Scientist: The target is a phosphotyrosine protein phosphatase I domain-containing protein from Bacteroidota, and the binder is a 72-residue minibinder.

The target sequence, which may be one domain of the protein: MKILILCSDNSCLSQIAQGWLQSFDRTLIVHSAGISPAIEVHPLAVQTLASSGIDISHHKPEAVEKYIDEPWDYVITVSRDAEENCPAFTGKVRNLIHTSFYNPARAKGTPESIAGEFRRISNQVKMKMYDLYCDEIQNGGYGPTCTCGANRFCRCN

The starting binder: SERRRRRIMKEIDKVFKVKRKINKKIDKKEYRLHNETDDPEEKDILREEIAELIKEEIVLDKKSNKLLKKLN

Here is the predicted structure of the unmutated complex.
């Protein structure tokens, strides 16, 4: 099962989502990328996942263009920018899922308040990625629910 | 081990159901704190209640993390 997770710059939301989704099942092949990749993964994304026992400290942001020619069982966008600007894939994409989150890198306030926002968003991402894993991904993408992945086999469009 | 995985996943689902209820309580109290009340005493009570709910949420997050490790 090959899964690609997209956000705008691959520094925060898609890295958090990759870390959580991979932690549920070691047999999954989970990658993440950005439309316009940042230089590095956000330090608070690394720290927040580390506090949950997930190590993404060696991750580097990557451009989505690296992955558009490969086959994917799932492509999951986790930001509105990635949903709106999702590139055309030349490889086969079985399922496309859009599920946007607030980007905690935009949070303002004290360091404690900002760290709290990263923890809050990470837990929202954790719960959503777990629901997708149970309802869609674990069933090999043939589950009874296609609530609207905009893939070529989805009737919702 | 398919049966073992399903039992672990059911336990995770139970934890997430409780966490969703706590998140709803926090959201309601935060909305009232920031948008509905001007009473400083009520604001202090709301802040304390939110802090206690966050402590409960952290305990649930640790529990779900342990269960998730067993899934692998």
């Amino acid at each position: 099962m090959k899964i690609l997770i997209l956000c705008s710059d691959n520094s925060c939301l898609s890295q958090i989502a990759q870390g959580w989704l991979q932690s549920f099942d070691r047999t999954l092949i989970v990658h993440s990328a950005g439309i316009s990749p940042a230089i590095e993964v956000h330090p608070l994304a690394v720290q927040t996942l580390a506090s949950s026992g997930i190590d993404i400290s060696h991750h580097k942001p990557e451009a989505v263009e690296k992955y558009i020619d490969e086959p994917w069982d799932y492509v999951i966008t986790v930001s509105r920018d990635a949903e709106e600007n999702c590139p055309a894939f030349t490889g086969k994409v079985r399922n496309l899922i859009h599920t946007s989150f607030y980007n905690p890198a935009r949070a303002k306030g004290t360091p404690e308040s900002i760290a709290g926002e990263f923890r809050r968003i990470s837990n929202q991402v954790k719960m959503k990625m777990y629901d997708l894993y149970c309802d869609e991904i674990q069933n090999g993408g043939y589950g009874p629910t296609c609530t609207c992945g905009a893939n070529r086999f989805c009737r919702c469009n | 081990s398919e049966r073992r995985r399903r039992r672990i996943m059911k336990e995770i689902d139970k934890v997430f159901k409780v966490k969703r209820k706590i998140n709803k309580k926090i959201d309601k109290k935060e909305y009232r704190l920031h948008n509905e009340t001007d009473d400083p005493e009520e604001k202090d009570i709301l802040r304390e209640e939110i802090a206690e709910l966050i402590k409960e949420e952290i305990v649930l997050d640790k529990k779900s993390n342990k269960l998730l490790k067993k899934l692998n």

Where do they meet?

Colleague: Mostly on a helical surface of the target, where hydrophobic F24, M127 and Y130 lie among charged residues such as R119, K126 and D131. The binder lays two helices against it. All the structures and outcomes here come from prediction rather than measurement, so real binding may differ.

Scientist: The first trial is M9K, in the binder's first helix. What happens?

Colleague: It is predicted to bind worse, so the starting design remains the current lead. Binder M9 rests against target Y133, C134 and Q138 and has a backbone hydrogen bond with Y130. With lysine, the binder cannot be placed reliably, so the new contacts are unknown. A charge may be unwelcome in this largely nonpolar spot.

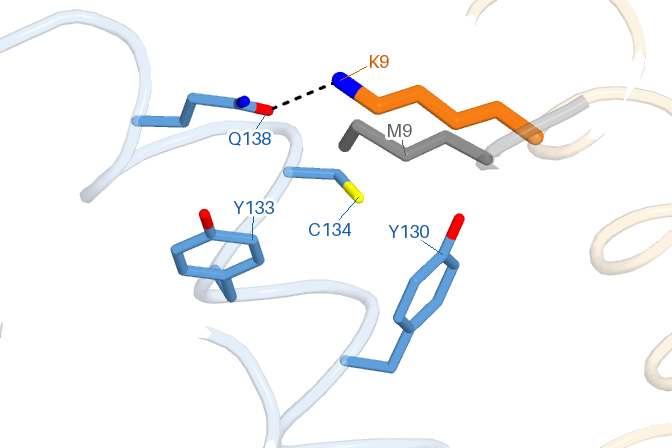
M9K is shown with target Y130, Y133, C134 and Q138, with the old side chain gray, the new one orange and target residues blue. These views use one predicted model apiece and draw its polar contacts as dashes; the text goes by what most predictions agree on, which may be fewer bonds.

Scientist: What about F16W, further along that helix?

Colleague: It underperforms badly in silico and is dropped. Binder F16 nestles against target K126, M127 and Y130, whose hydrocarbon portions suit a phenyl ring. The tryptophan variant has no dependable binding geometry. Its larger double ring may simply not fit.

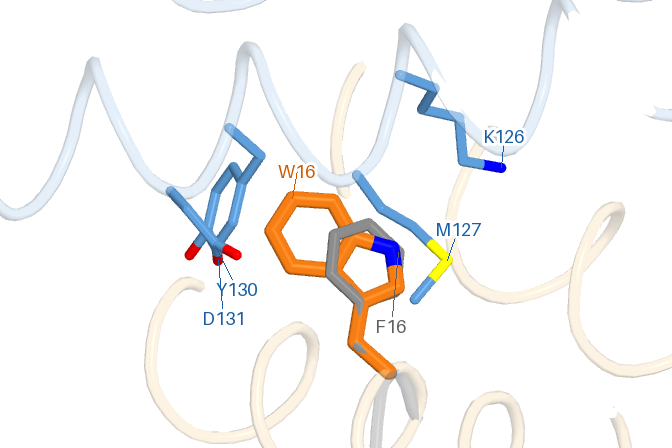
F16W is overlaid on the earlier design's pose, beside target K126, M127, Y130 and D131.

Scientist: How does N65D, in the second helix, fare?

Colleague: It is predicted to boost binding greatly and becomes the current lead. Binder N65 hydrogen-bonds to target K126. Aspartate has nearly the same shape but a negative charge, and it forms a salt bridge with that lysine while touching and hydrogen-bonding to target S52. This charge pairing probably drives the gain. Nearby, binder D61 adds contacts with target N123 and K126, though the salt bridges from binder R5 to target D25 and binder E57 to target R119 are lost.

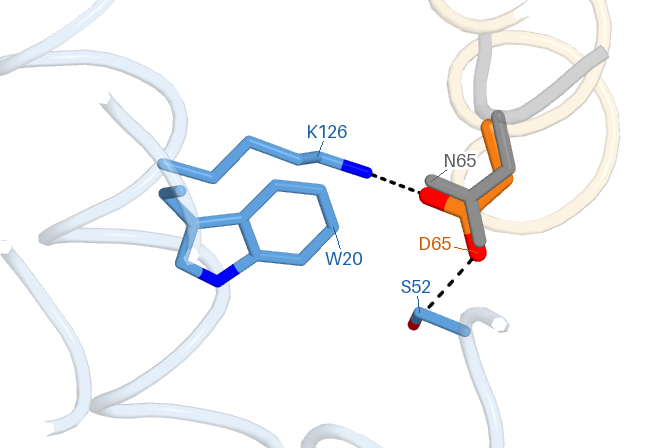
N65D is shown with target W20, S52 and K126.

Scientist: With D65 in place, what does F16Y do?

Colleague: The mutation is computed to be strongly unfavorable, so phenylalanine stays. Tyrosine still lies against target M127 and Y130 but loses the contact with K126. It adds only a hydroxyl, which may crowd the site or be costly to bury. Together with the tryptophan result, this suggests little tolerance for a larger or more polar ring.

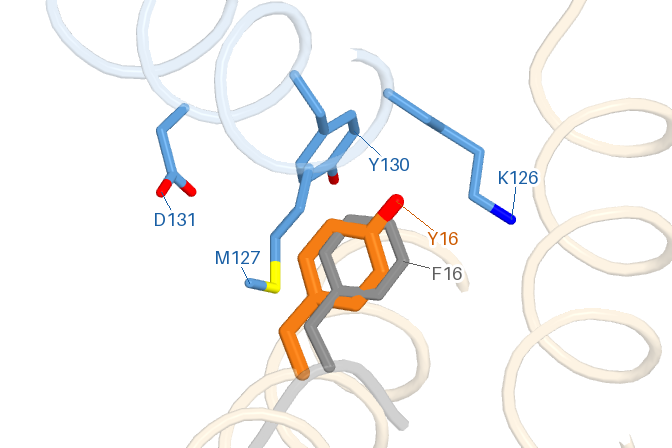
F16Y appears beside target K126, M127, Y130 and D131.

Scientist: And L68A, near the end of the second helix?

Colleague: It is predicted to impair binding severely and is set aside. Binder L68 fits against target F24, K126 and Y130. Alanine leaves the binder's placement uncertain, plausibly because a methyl group cannot reach across the hydrophobic surface that leucine covers.

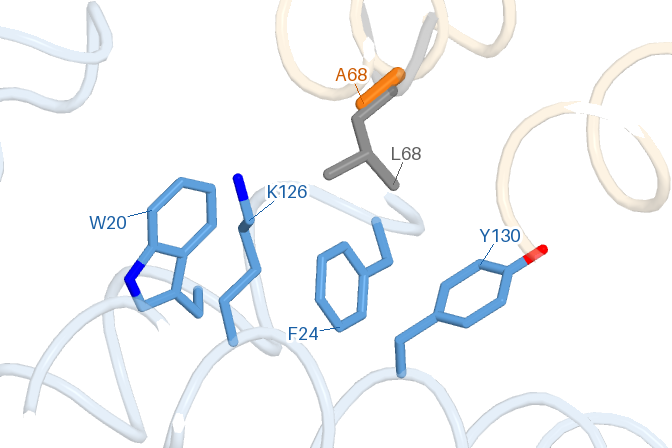
L68A is overlaid on the earlier design's pose, with target W20, F24, K126 and Y130.

Scientist: What comes of R6Q, early in the first helix?

Colleague: Predicted binding is about the same, and the current lead keeps its arginine. Neither side chain has a lasting contact with the target, so removing the charge apparently costs the interface little.

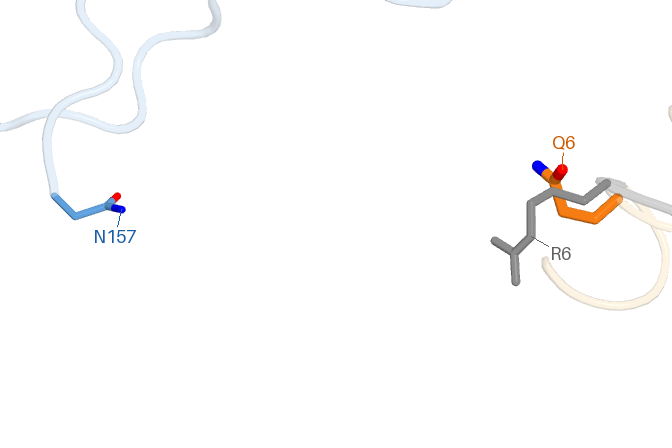
R6Q is shown with target N157.

Scientist: How about L68H?

Colleague: That variant is predicted to bind far worse and is not kept. In place of leucine's packing with target F24, K126 and Y130, there is no trustworthy arrangement to inspect. Histidine has much more bulk than alanine, but its ring is polar, which suggests that this position needs hydrophobic character as well as size.

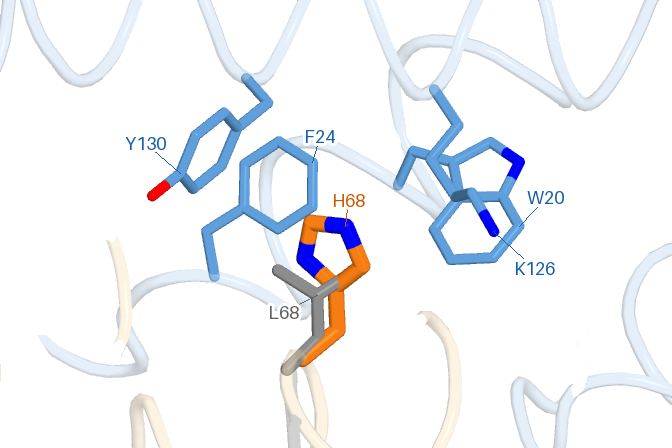
L68H is laid onto the earlier design's pose, among target W20, F24, K126 and Y130.

Scientist: What is the result for M9L?

Colleague: It is predicted to diminish binding sharply, so methionine stays. In the current lead, binder M9 touches target C134 and keeps its backbone hydrogen bond with Y130. The leucine variant cannot be positioned with any certainty. Since leucine is nonpolar, charge alone cannot explain both mutations here. Methionine's combination of a flexible, unbranched chain and no charge may be what matters.

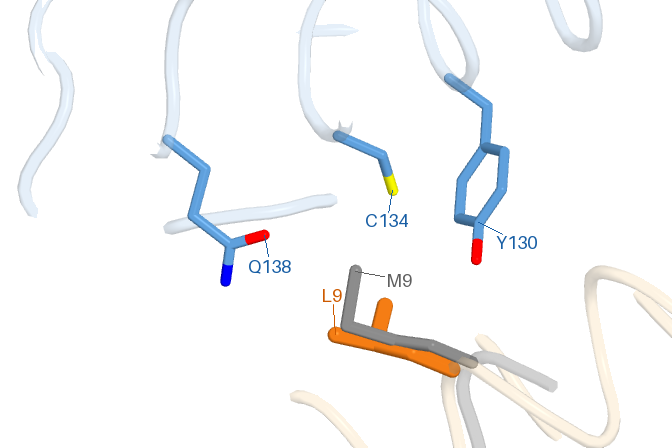
M9L is shown near target Y130, C134 and Q138.

Scientist: And L68F?

Colleague: It outperforms the current lead in silico and takes its place, with D65 retained. Phenylalanine keeps leucine's contacts with target F24, K126 and Y130 and also reaches W20, although binder M9 loses its contact with target C134. A large nonpolar ring seems to suit this aromatic patch, which is consistent with alanine being too small and histidine too polar.

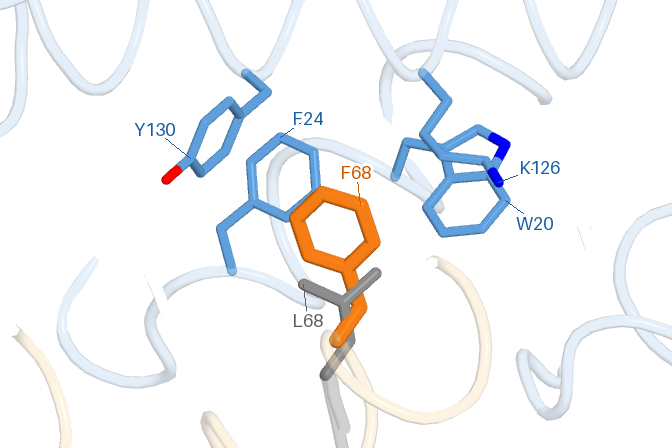
L68F appears with target W20, F24, K126 and Y130.

Scientist: What does K19A do, in the middle of the first helix?

Colleague: It is predicted to improve binding and joins D65 and F68 in the current lead. Alanine touches target M127, as lysine does, but the binder shifts on the target. Binder E30 gains a salt bridge to target R120, and binder E57 regains its bridge to R119 and hydrogen-bonds to N123. In exchange, binder R5 loses a hydrogen bond to the target's F24 backbone, binder R20 stops touching M127, and binder D61 loses its hydrogen bond to N123. Removing a long, positive side chain may let the binder settle toward the target's arginines.

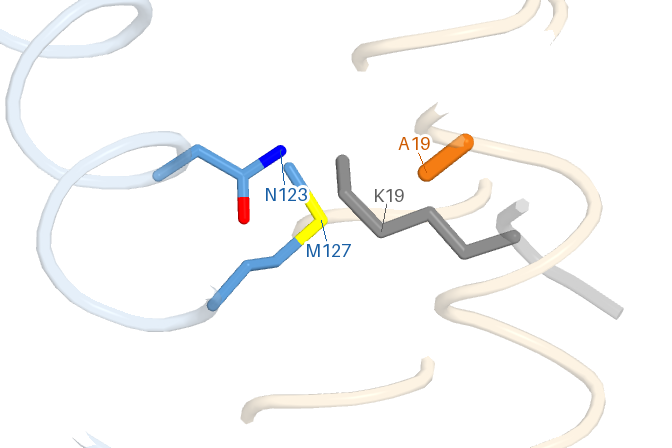
K19A is shown beside target N123 and M127.

Scientist: One helical turn along, how does N23Y fare?

Colleague: It underperforms by a wide margin in silico and is discarded. Binder N23 only grazes target R120, Q124 and M127, whereas tyrosine presses against Q124 and M127. The hydrogen bonds from binder R5 to target F24 and binder D61 to target N123 return, but D61 loses its salt bridge to target K126. The bulky ring may gain local packing at the expense of a more valuable charge pair.

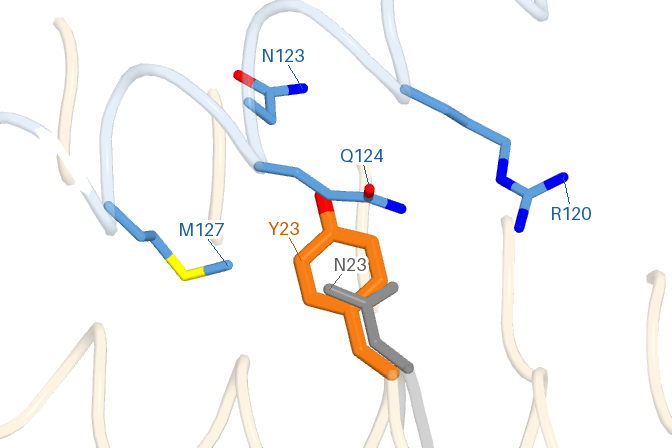
N23Y is shown with target R120, N123, Q124 and M127.

Scientist: What about I26A, also in the first helix?

Colleague: This mutation is computed to be unfavorable, so isoleucine stays. Either residue only brushes target R120, and the local contact does not explain the result. Elsewhere, binder E57 switches its salt bridge from target R119 to R120 and loses its hydrogen bond to N123. Isoleucine may help indirectly by maintaining that polar arrangement.

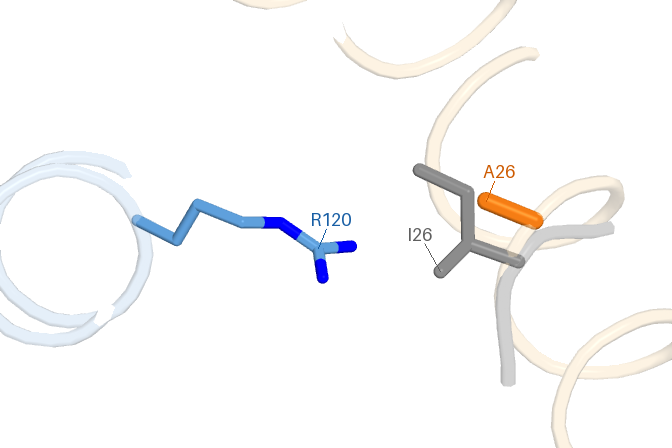
I26A appears next to target R120.

Scientist: R6Q comes up again, now alongside F68 and A19. What happens?

Colleague: Predicted binding is again essentially unchanged, and the mutation is not carried forward. Even after the binder's shift, neither arginine nor glutamine engages the target consistently.

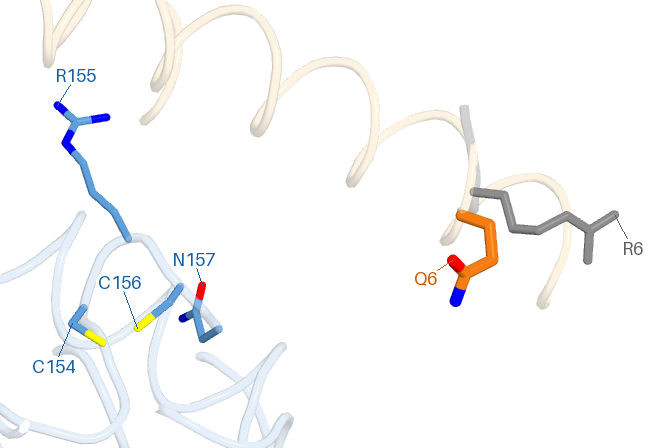
R6Q is shown with target C154, R155, C156 and N157.

Scientist: How does R20A, in the first helix, turn out?

Colleague: It is predicted to bind much worse, so the current lead stands. Binder R20 forms a salt bridge with target D131, while alanine makes only glancing contact with M127. The hydrogen bond to target N123 also passes from binder E57 to D61. The lost charge pair is the likeliest cause, since alanine has neither the reach nor the charge to partner an aspartate.

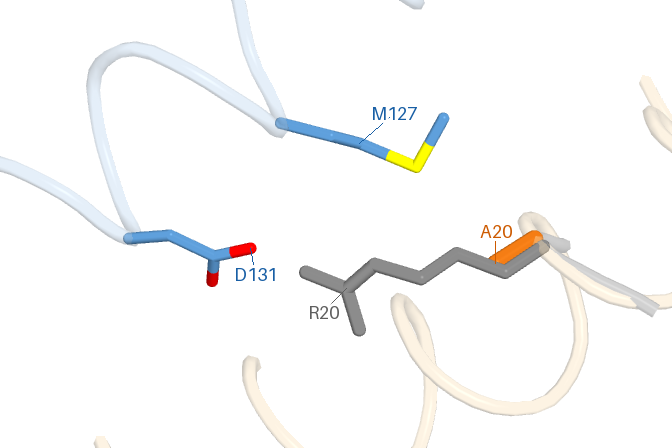
R20A is shown beside target M127 and D131.

Scientist: And R6K?

Colleague: It is computed to be roughly neutral, and R6 stays. Lysine preserves the positive charge and, like arginine, finds no stable partner on the target. Keeping or removing the charge at this position seems to matter little.

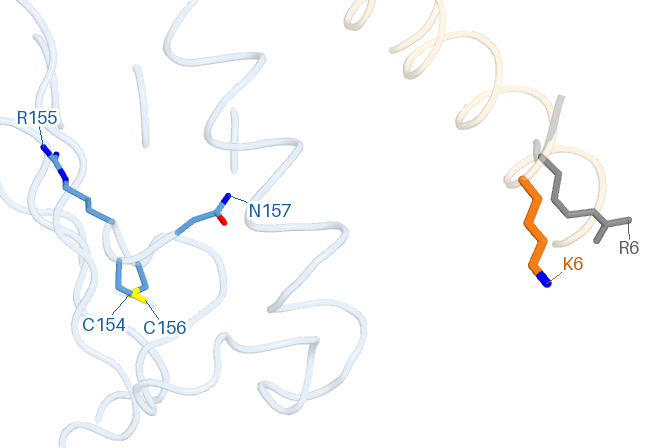
R6K appears with target C154, R155, C156 and N157.

Scientist: What does D65Y do?

Colleague: It is predicted to impair binding greatly, so aspartate is retained. Binder D65 has its salt bridge to target K126, plus packing and a hydrogen bond with S52. The tyrosine variant yields no reliable bound arrangement. Tyrosine removes the charge and adds a large ring, and either change could be responsible.

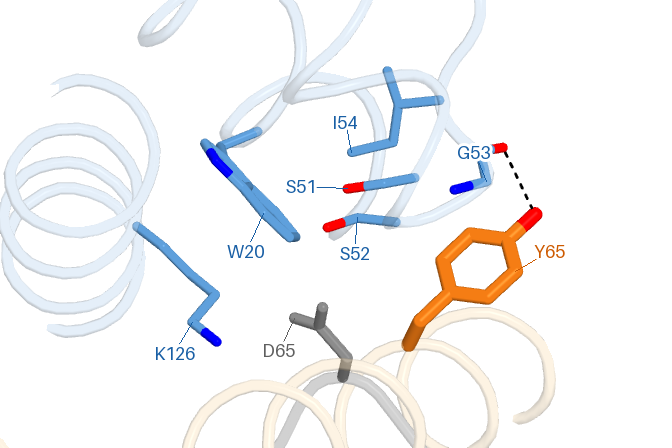
D65Y is shown among target W20, S51, S52, G53, I54 and K126.

Scientist: Which design is best overall?

Colleague: The one carrying K19A, N65D and L68F. It is predicted to bind far better than the starting design, and its interface is modelled with confidence.

Its sequence: SERRRRRIMKEIDKVFKVARKINKKIDKKEYRLHNETDDPEEKDILREEIAELIKEEIVLDKKSDKLFKKLN

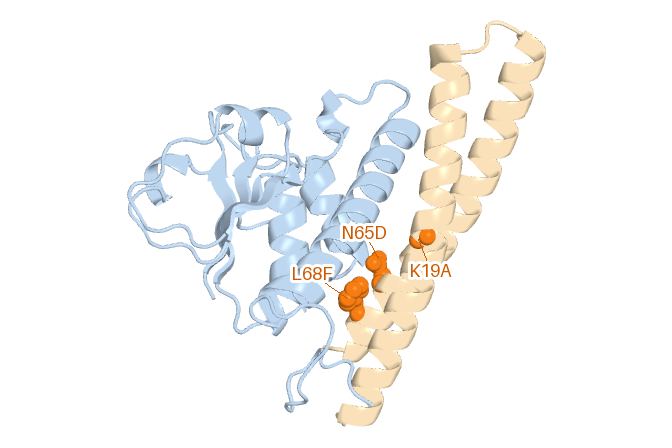
The whole final complex is shown with the target pale blue, the binder pale orange and the side chains that differ from the start as orange spheres.

Scientist: So what does this target want from a binder?

Colleague: The predictions favor a closely fitted hydrophobic center surrounded by complementary charges. Binder I12, F16 and F68 gather around target Y130, with F16 also covering M127 and F68 covering F24. Phenylalanine is the preferred side chain among those tried at both 16 and 68.

Around that center, they favor a short acidic residue at binder position 65, joining D61 and S64 at target K126, and arginine at binder position 20 to pair with target D131. Binder D27 and E30 meet target R120, and binder E57 and D61 meet R119, though no trial tests those acids directly. Alanine is preferred over lysine at binder position 19. Methionine at 9 and isoleucine at 26 are worth keeping, although neither is a main contact in the final complex, while position 6 tolerates glutamine or lysine.

In the binder, the predictions argue against larger or more polar rings at 16, small or polar residues at 68, tyrosine at 23 or 65, and trimming away the arginine at 20.